Our starting design is a minibinder of 73 residues, with three helices that lie against the β-strands of the C1q domain of hibernation-associated plasma protein HP-27, from Tamias sibiricus. All structures and outcomes here are computational predictions, not experimental measurements.

The target's sequence is: HSKGTSAFAVKANELPPAPSQPVIFKEALHDAQGHFDLATGVFTCPVPGLYQFGFHIEAVQRAVKVSLMRNGTQVMEREAEAQDGYEHISGTAILQLGMEDRVWLENKLSQTDLERGTVQAVFSGFLIHEN

The binder starts as: MSFKEKFEEKIKNIEFSDDFEENQRALARAFKDALKESGIEVNDPSDEGIPNPASMFKSEKEFLKFLEKVSKE

Predicted complex (target, then binder):
């Protein structure tokens, strides 16, 4: 029996237009236990333990600024200005979570239509060690 | 021995502190070492920005294969 298992990997090809909003991921690459809510962009911890989270964003002709959030507190932030037309940013963190702790990737910049640029974001998390 | 068991053994030797960044470095090191001992090729830490959600893997495909494996453990 695989008890205390949790893993997800999700993909988005757009960011919310308003700043300080969770990124909404419409494609699940892996979501075996359903602990990631595609409608809200939020992972809710089902089992206390150590989790690995990671994200990668590719942006063409648009600035991006995102933060990895835990319960409303910023864990880390990454920014790219995309002035040369193509940028990518990434981050990883290993976090101790309690039951019902929430983790999400949050957009920090207003998204303008100035260049009609594109974005692709991948966000993942999985339980490494439960406690 | 599974990846999870390898990682559990390594974190038992970590003395955590109130320094978040030092704790993250120690955990990342343990995670990387457990991957190496499991026969998984690990990216150079200086290659941050490689397009996969956990930057330690060679590709998104390798990462997803790893997720399938550990989900069965």
């Amino acid at each position: 029996h695989s008890k205390g298992t949790s893993a997800f990997a999700v993909k988005a090809n757009e960011l919310p237009p308003a700043p300080s909003q969770p990124v909404i991921f419409k494609e699940a690459l892996h979501d075996a236990q359903g602990h990631f809510d595609l409608a809200t962009g939020v992972f809710t911890c089902p089992v206390p333990g150590l989790y690995q989270f990671g994200f990668h964003i590719e942006a063409v002709q648009r600035a991006v600024k995102v933060s990895l959030m835990r319960n409303g507190t910023q864990v880390m932030e990454r920014e790219a200005e995309a002035q040369d037309g193509y940028e990518h940013i990434s981050g990883t963190a290993i976090l101790q979570l309690g039951m019902e702790d929430r983790v999400w990737l949050e957009n920090k910049l207003s998204q303008t239509d100035l260049e009609r640029g594109t974005v692709q974001a991948v966000f993942s998390g999985f339980l490494i060690h439960e406690n | 021995m599974s990846f999870k068991e390898k990682f559990e053994e390594k974190i038992k030797n970590i003395e955590f502190s109130d320094d978040f960044e030092e704790n993250q470095r120690a955990l990342a090191r343990a995670f990387k070492d457990a991957l190496k001992e499991s026969g998984i090729e690990v990216n150079d830490p200086s290659d941050e920005g490689i397009p996969n959600p956990a930057s330690m893997f060679k590709s998104e495909k390798e990462f997803l294969k790893f997720l399938e494996k550990v989900s069965k453990e």

On the binder's helix 1, F7 rests on target I128 and E8 hydrogen-bonds to target H129. On helix 2, F20 covers target V75 and L95, Q24 and L27 meet target I94, and F31 leans on target F126. Helix 3 sets F63, L64, F66 and L67 across target L29, H30, S124 and F126. Throughout, residues belong to the binder unless I assign them to the target, and the baseline is the best design so far.

We begin with Q24Y/A28Y/E60Y/E68N, which ranks worse than the start. The model cannot place this variant with confidence. Q24 had a hydrogen bond to the backbone of target I94, and E60 a salt bridge with target K11. Replacing them may be costly, but the mutations cannot be judged separately.

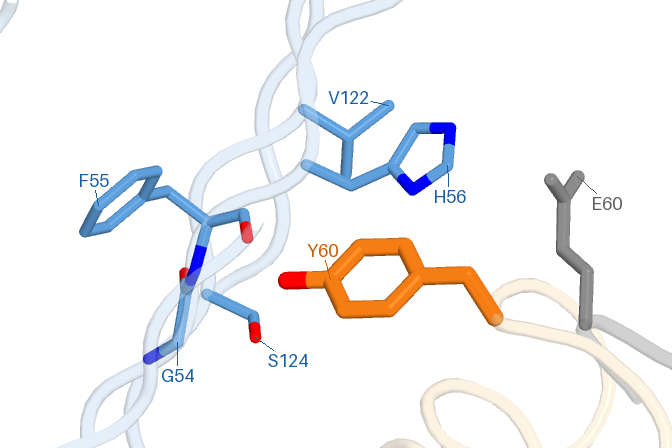
E60Y near target H56, V122 and S124, old binder overlaid on the new pose, with the old side chain gray, the new orange and target residues blue. Only one of the repeated predictions is pictured each time, with dashes for its possible hydrogen bonds; a bond that most other predictions lack is treated as absent in the text.

Round two, P53Q/F63D/E68S, is predicted to impair binding, and gives no reliable pose. One plausible cause is that aspartate puts a charge, which is expensive to bury, where the F63 ring lay against target S124.

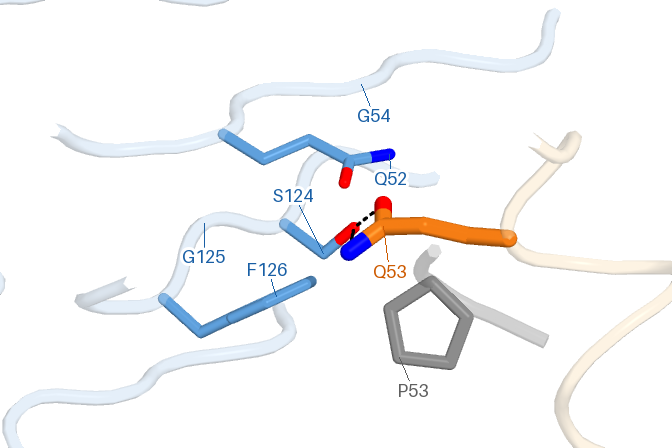
P53Q near target Q52, G54 and F126, with the old binder overlaid on the new pose.

With L27I/P53L/M56I, the ranking hardly moves. In the baseline, L27 touches target I94, P53 grazes target G54 and T92, and M56 has no lasting partner. The variant's placement is too uncertain to interpret, and we keep the starting design.

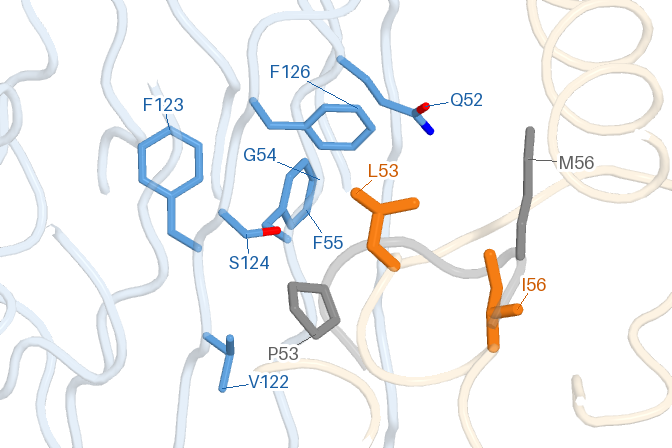
P53L/M56I with target Q52, G54, V122 and F126.

Round four, F16Y/F31M/A54M/S71E, is favored by the calculation and becomes the baseline. Where F31 met target F126, the flexible M31 reaches target Q52, I94 and I128. M54 extends from the loop to target H56 and V122, where alanine had no steady contact. S71 only skimmed the surface, whereas E71 lies against target T5 and A7 and hydrogen-bonds to target H30. Y16 stays unengaged. Longer reach probably helps, though no single mutation can take the credit.

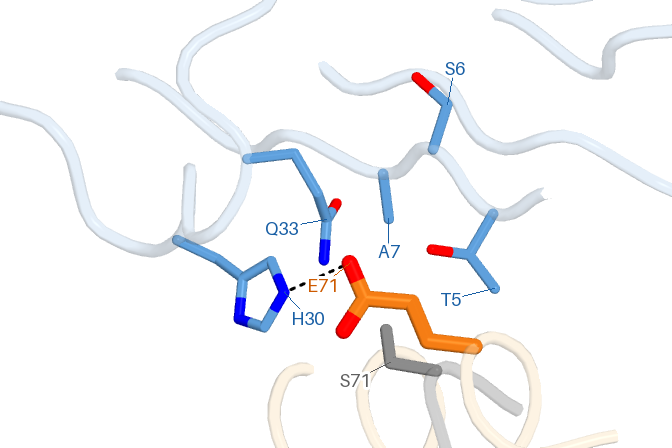
S71E with target T5, A7, H30 and Q33.

Next, F7M/L27Y/L64S probably ranks worse, and is set aside. F7 spanned target L50, I128 and H129, while M7 keeps only target I128. The small S64 all but lets go of target L29. Y27 adds target L50, perhaps too little to repay the lost nonpolar packing.

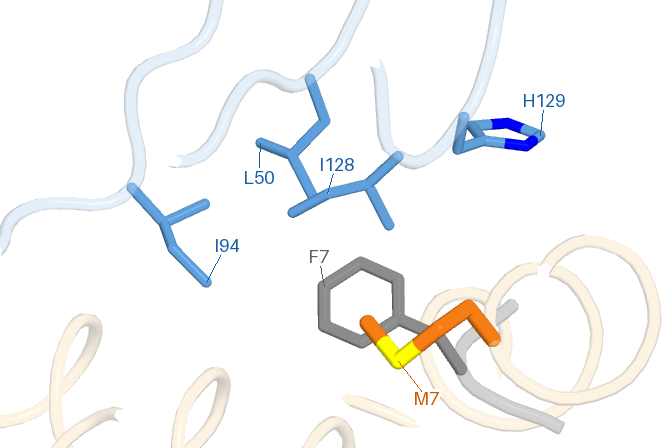
F7M with target L50, I94, I128 and H129.

E48H leaves predicted binding about the same, so the baseline stands. Neither side chain holds on to the target, which may explain the tolerance, although nearby P51 and N52 pick up hydrogen bonds.

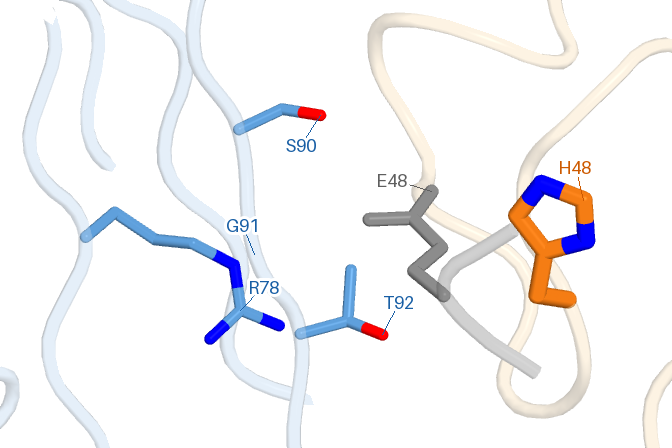
E48H with target R78, S90, G91 and T92.

In round seven, F20Y makes predicted binding weaker and is dropped. Phenylalanine touches both V75 and L95 of the target, and tyrosine retains only the first. In this pose, the added hydroxyl seems a poor match for that greasy patch.

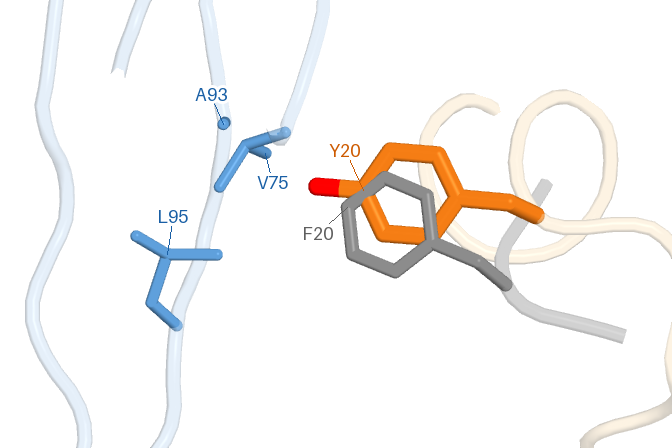
F20Y with target V75, A93 and L95.

Then comes Q24E, which is predicted to improve binding. Glutamine sat on target A93 and I94. Glutamate instead forms a salt bridge with target R78, hydrogen-bonds to the backbone of target T92 and touches target M76. The pose shifts, and K4 gains a hydrogen bond to the backbone of target L127. Since the two side chains are nearly the same size, the new charge is the likely driver. We carry E24 forward.

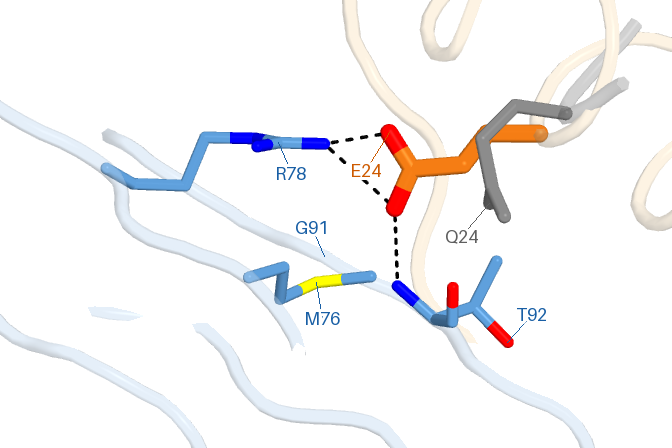
Q24E near target M76, R78 and T92, with the old binder overlaid on the new pose.

I50L/P53L ranks level with this baseline and is not kept. I50 merely brushed target S90, while L50 makes a backbone hydrogen bond to it and leans on target R78. L53, however, gives up proline's contact with target G54. The gains and losses may cancel.

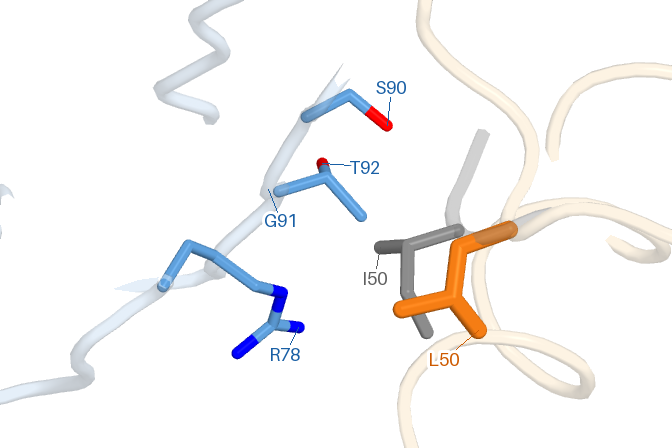
I50L with target R78, S90, G91 and T92.

The K4M/I50S/E68H variant is far less likely to bind, by the model, and has no trustworthy pose. Methionine lacks the amine that K4 can offer the backbone of target L127, and H68 removes an acid beside target H30. Either could matter, as could the change at the lightly engaged I50.

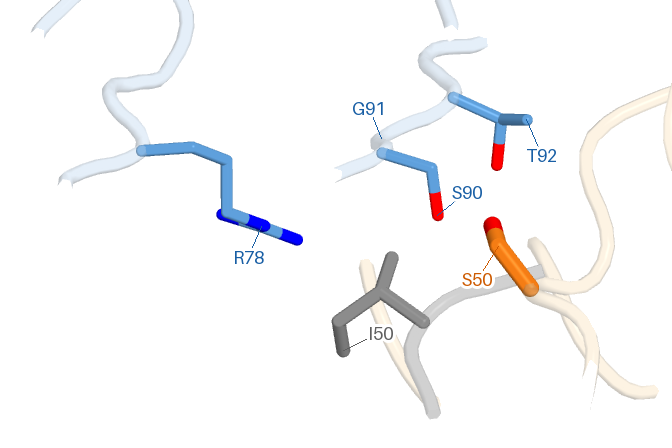
I50S with target R78, S90, G91 and T92.

Round eleven, I11V/L64F, is strongly disfavored by the calculation, again without a dependable placement. I11 sat on target I94 and L64 on target L29. Valine may fall short or phenylalanine may crowd its neighbor, and this pair cannot tell us which.

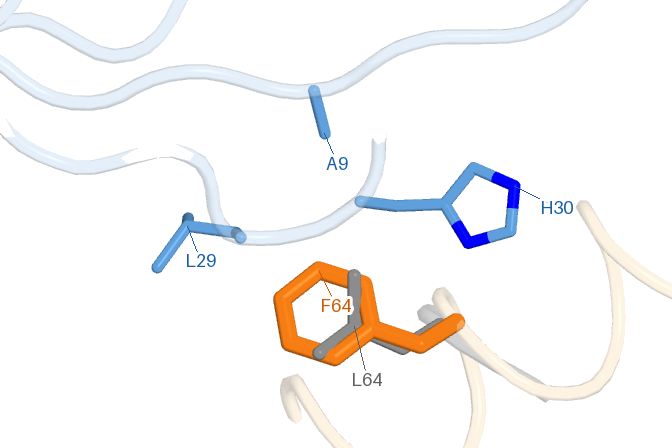
L64F with target A9, L29 and H30.

For F20E/L27I, predicted binding is stronger, and both mutations stay. In the shifted pose F20 no longer has a steady partner, and E20 now joins E24 in pairing with target R78. I27 touches target T92 and I94 just as leucine did. The added salt bridge is a tempting explanation, though it is not isolated. Notice how the surroundings of position 20 have changed since round seven.

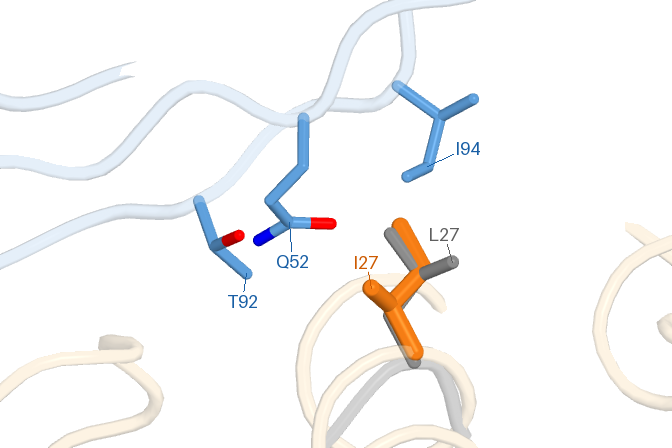
L27I with target Q52, T92 and I94.

Round thirteen, E8L/D33E/K69L, ranks better and becomes the baseline. L8 gives up glutamate's hydrogen bond to target H129 but lies against both that residue and target I128, suggesting that nonpolar coverage suits this spot. Positions 33 and 69 stay off the target, although they could contribute through the binder's own helices.

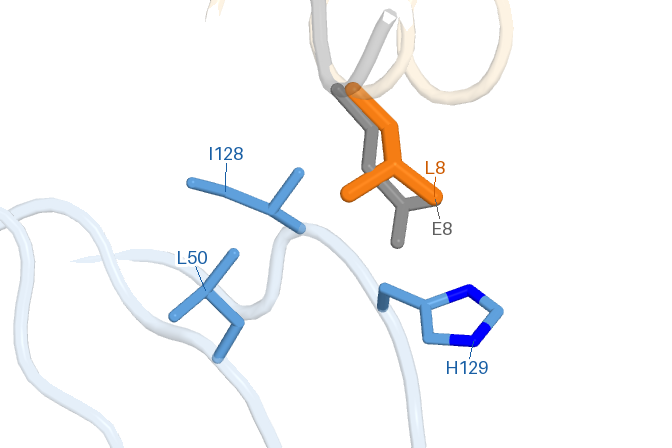
E8L with target L50, I128 and H129.

P51R is slightly favored by the calculation, and we keep it. Proline grazed target S90, G91 and T92, and arginine only brushes the last of these. The contacts do not explain the small gain.

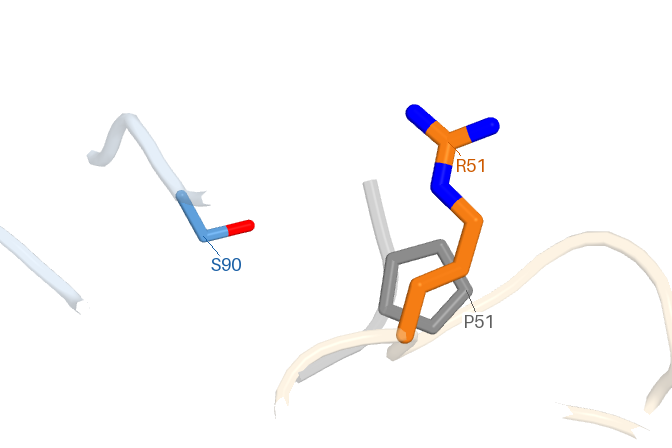
P51R beside target S90.

With S55A, the calculation shows no real preference, so serine stays. It scarcely reached target H56 and alanine has no stable contact, so the hydroxyl appears to contribute little.

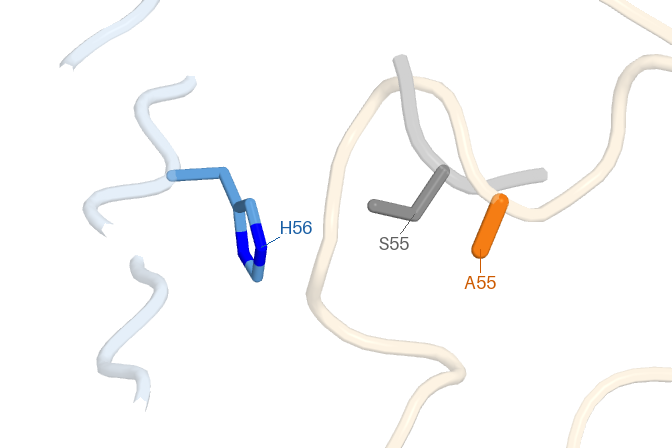
S55A beside target H56.

I11L/K36E/G49E is predicted to improve binding slightly and is carried forward. L11 keeps target I94 but loses target I128, and neither glutamate engages the target. R51 also ends up near the like charge of target R78. Nothing in these contacts accounts for the improvement.

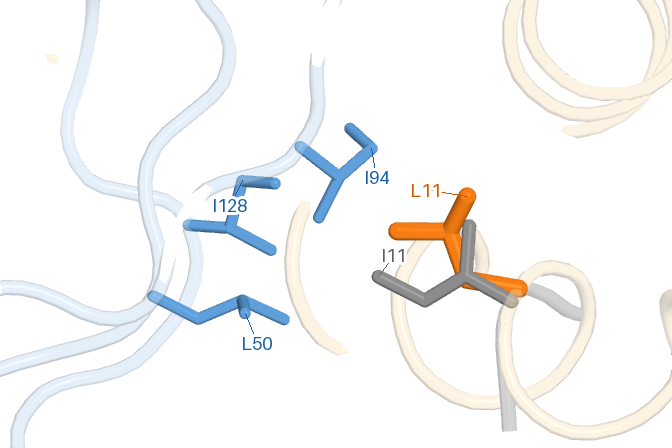
I11L with target L50, I94 and I128.

Round seventeen, I27F/R51Y/P53L, ranks far worse. Locally it looks attractive: F27 adds target Q52 and T92, Y51 removes the charge near target R78, and L53 spreads from target G54 as far as target V122 and S124. But the pose shifts, K4 loses target L127 and I128, and F7 loses target Q52. The added bulk may push the binder out of a better overall fit.

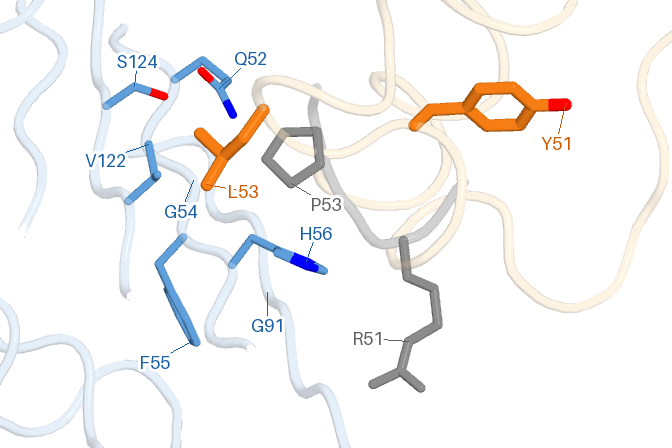
R51Y/P53L with target Q52, G54, H56 and V122.

L67Q makes little difference to predicted binding and is not adopted. Leucine touches target A7, A9, H30 and F126, while glutamine retains only target A9 and H30. That remaining packing may suffice, even though E20 also loses its salt bridge.

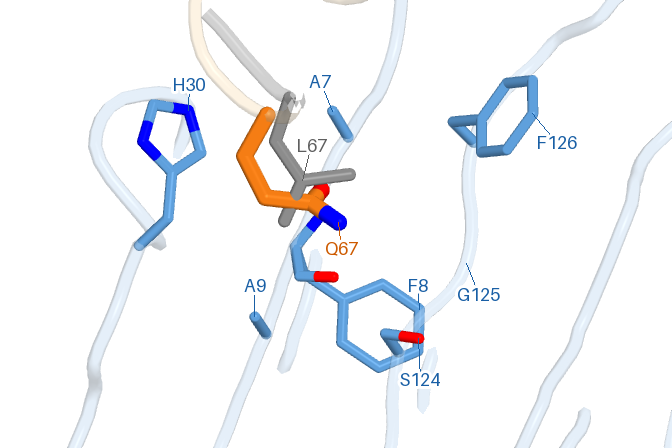
L67Q with target A7, A9, H30 and F126.

F63Y comes out about even with the baseline, which stays. The ring still rests on target S124 and now hydrogen-bonds to it, while the E20 salt bridge is lost. A new hydrogen bond need not bring a net gain, since it often replaces one to water.

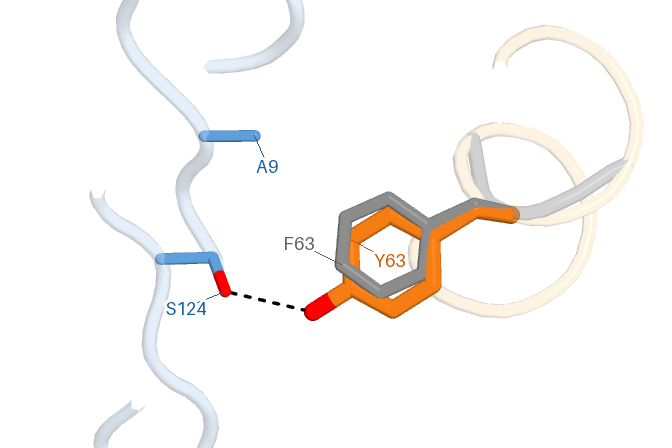
F63Y with target A9 and S124.

The best design is therefore the one from round sixteen, which ranks far better than the start and has a confidently predicted interface. It carries E8L/I11L/F16Y/F20E/Q24E/L27I/F31M/D33E/K36E/G49E/P51R/A54M/K69L/S71E.

Its sequence is: MSFKEKFLEKLKNIEYSDDEEENERAIARAMKEALEESGIEVNDPSDEEIRNPMSMFKSEKEFLKFLELVEKE

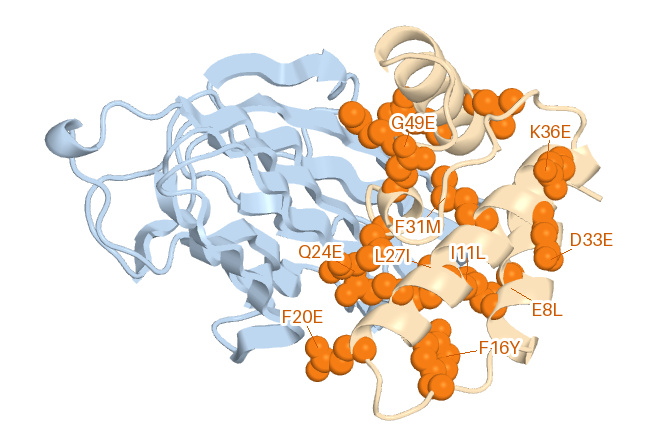
The whole final complex, target pale blue and binder pale orange, with side chains that differ from the start as orange spheres.

So what does this target want? The predictions favor a broad nonpolar face: F7 and L8 around target I128 and H129, aliphatic residues at 11 and 27 on target I94, M31, F66 and L67 on target F126, M54 on target V122, and L64 on target L29. Alongside that face, they favor well-placed polar groups. The clearest is glutamate at 24, facing target R78, with E20 a less certain helper. K4 at the backbone of target L127, E60 at target K11 and E71 at target H30 complete the modelled interface.

The predictions argue against tyrosine at 20 when it faces target V75 and L95. More tentatively, because these mutations came in groups, they disfavor aromatic rings at 27, aspartate at 63, and replacing K4, F7 or L64. They also give no reason to add bulk for extra local contacts if it costs K4 its hold on target L127 and I128.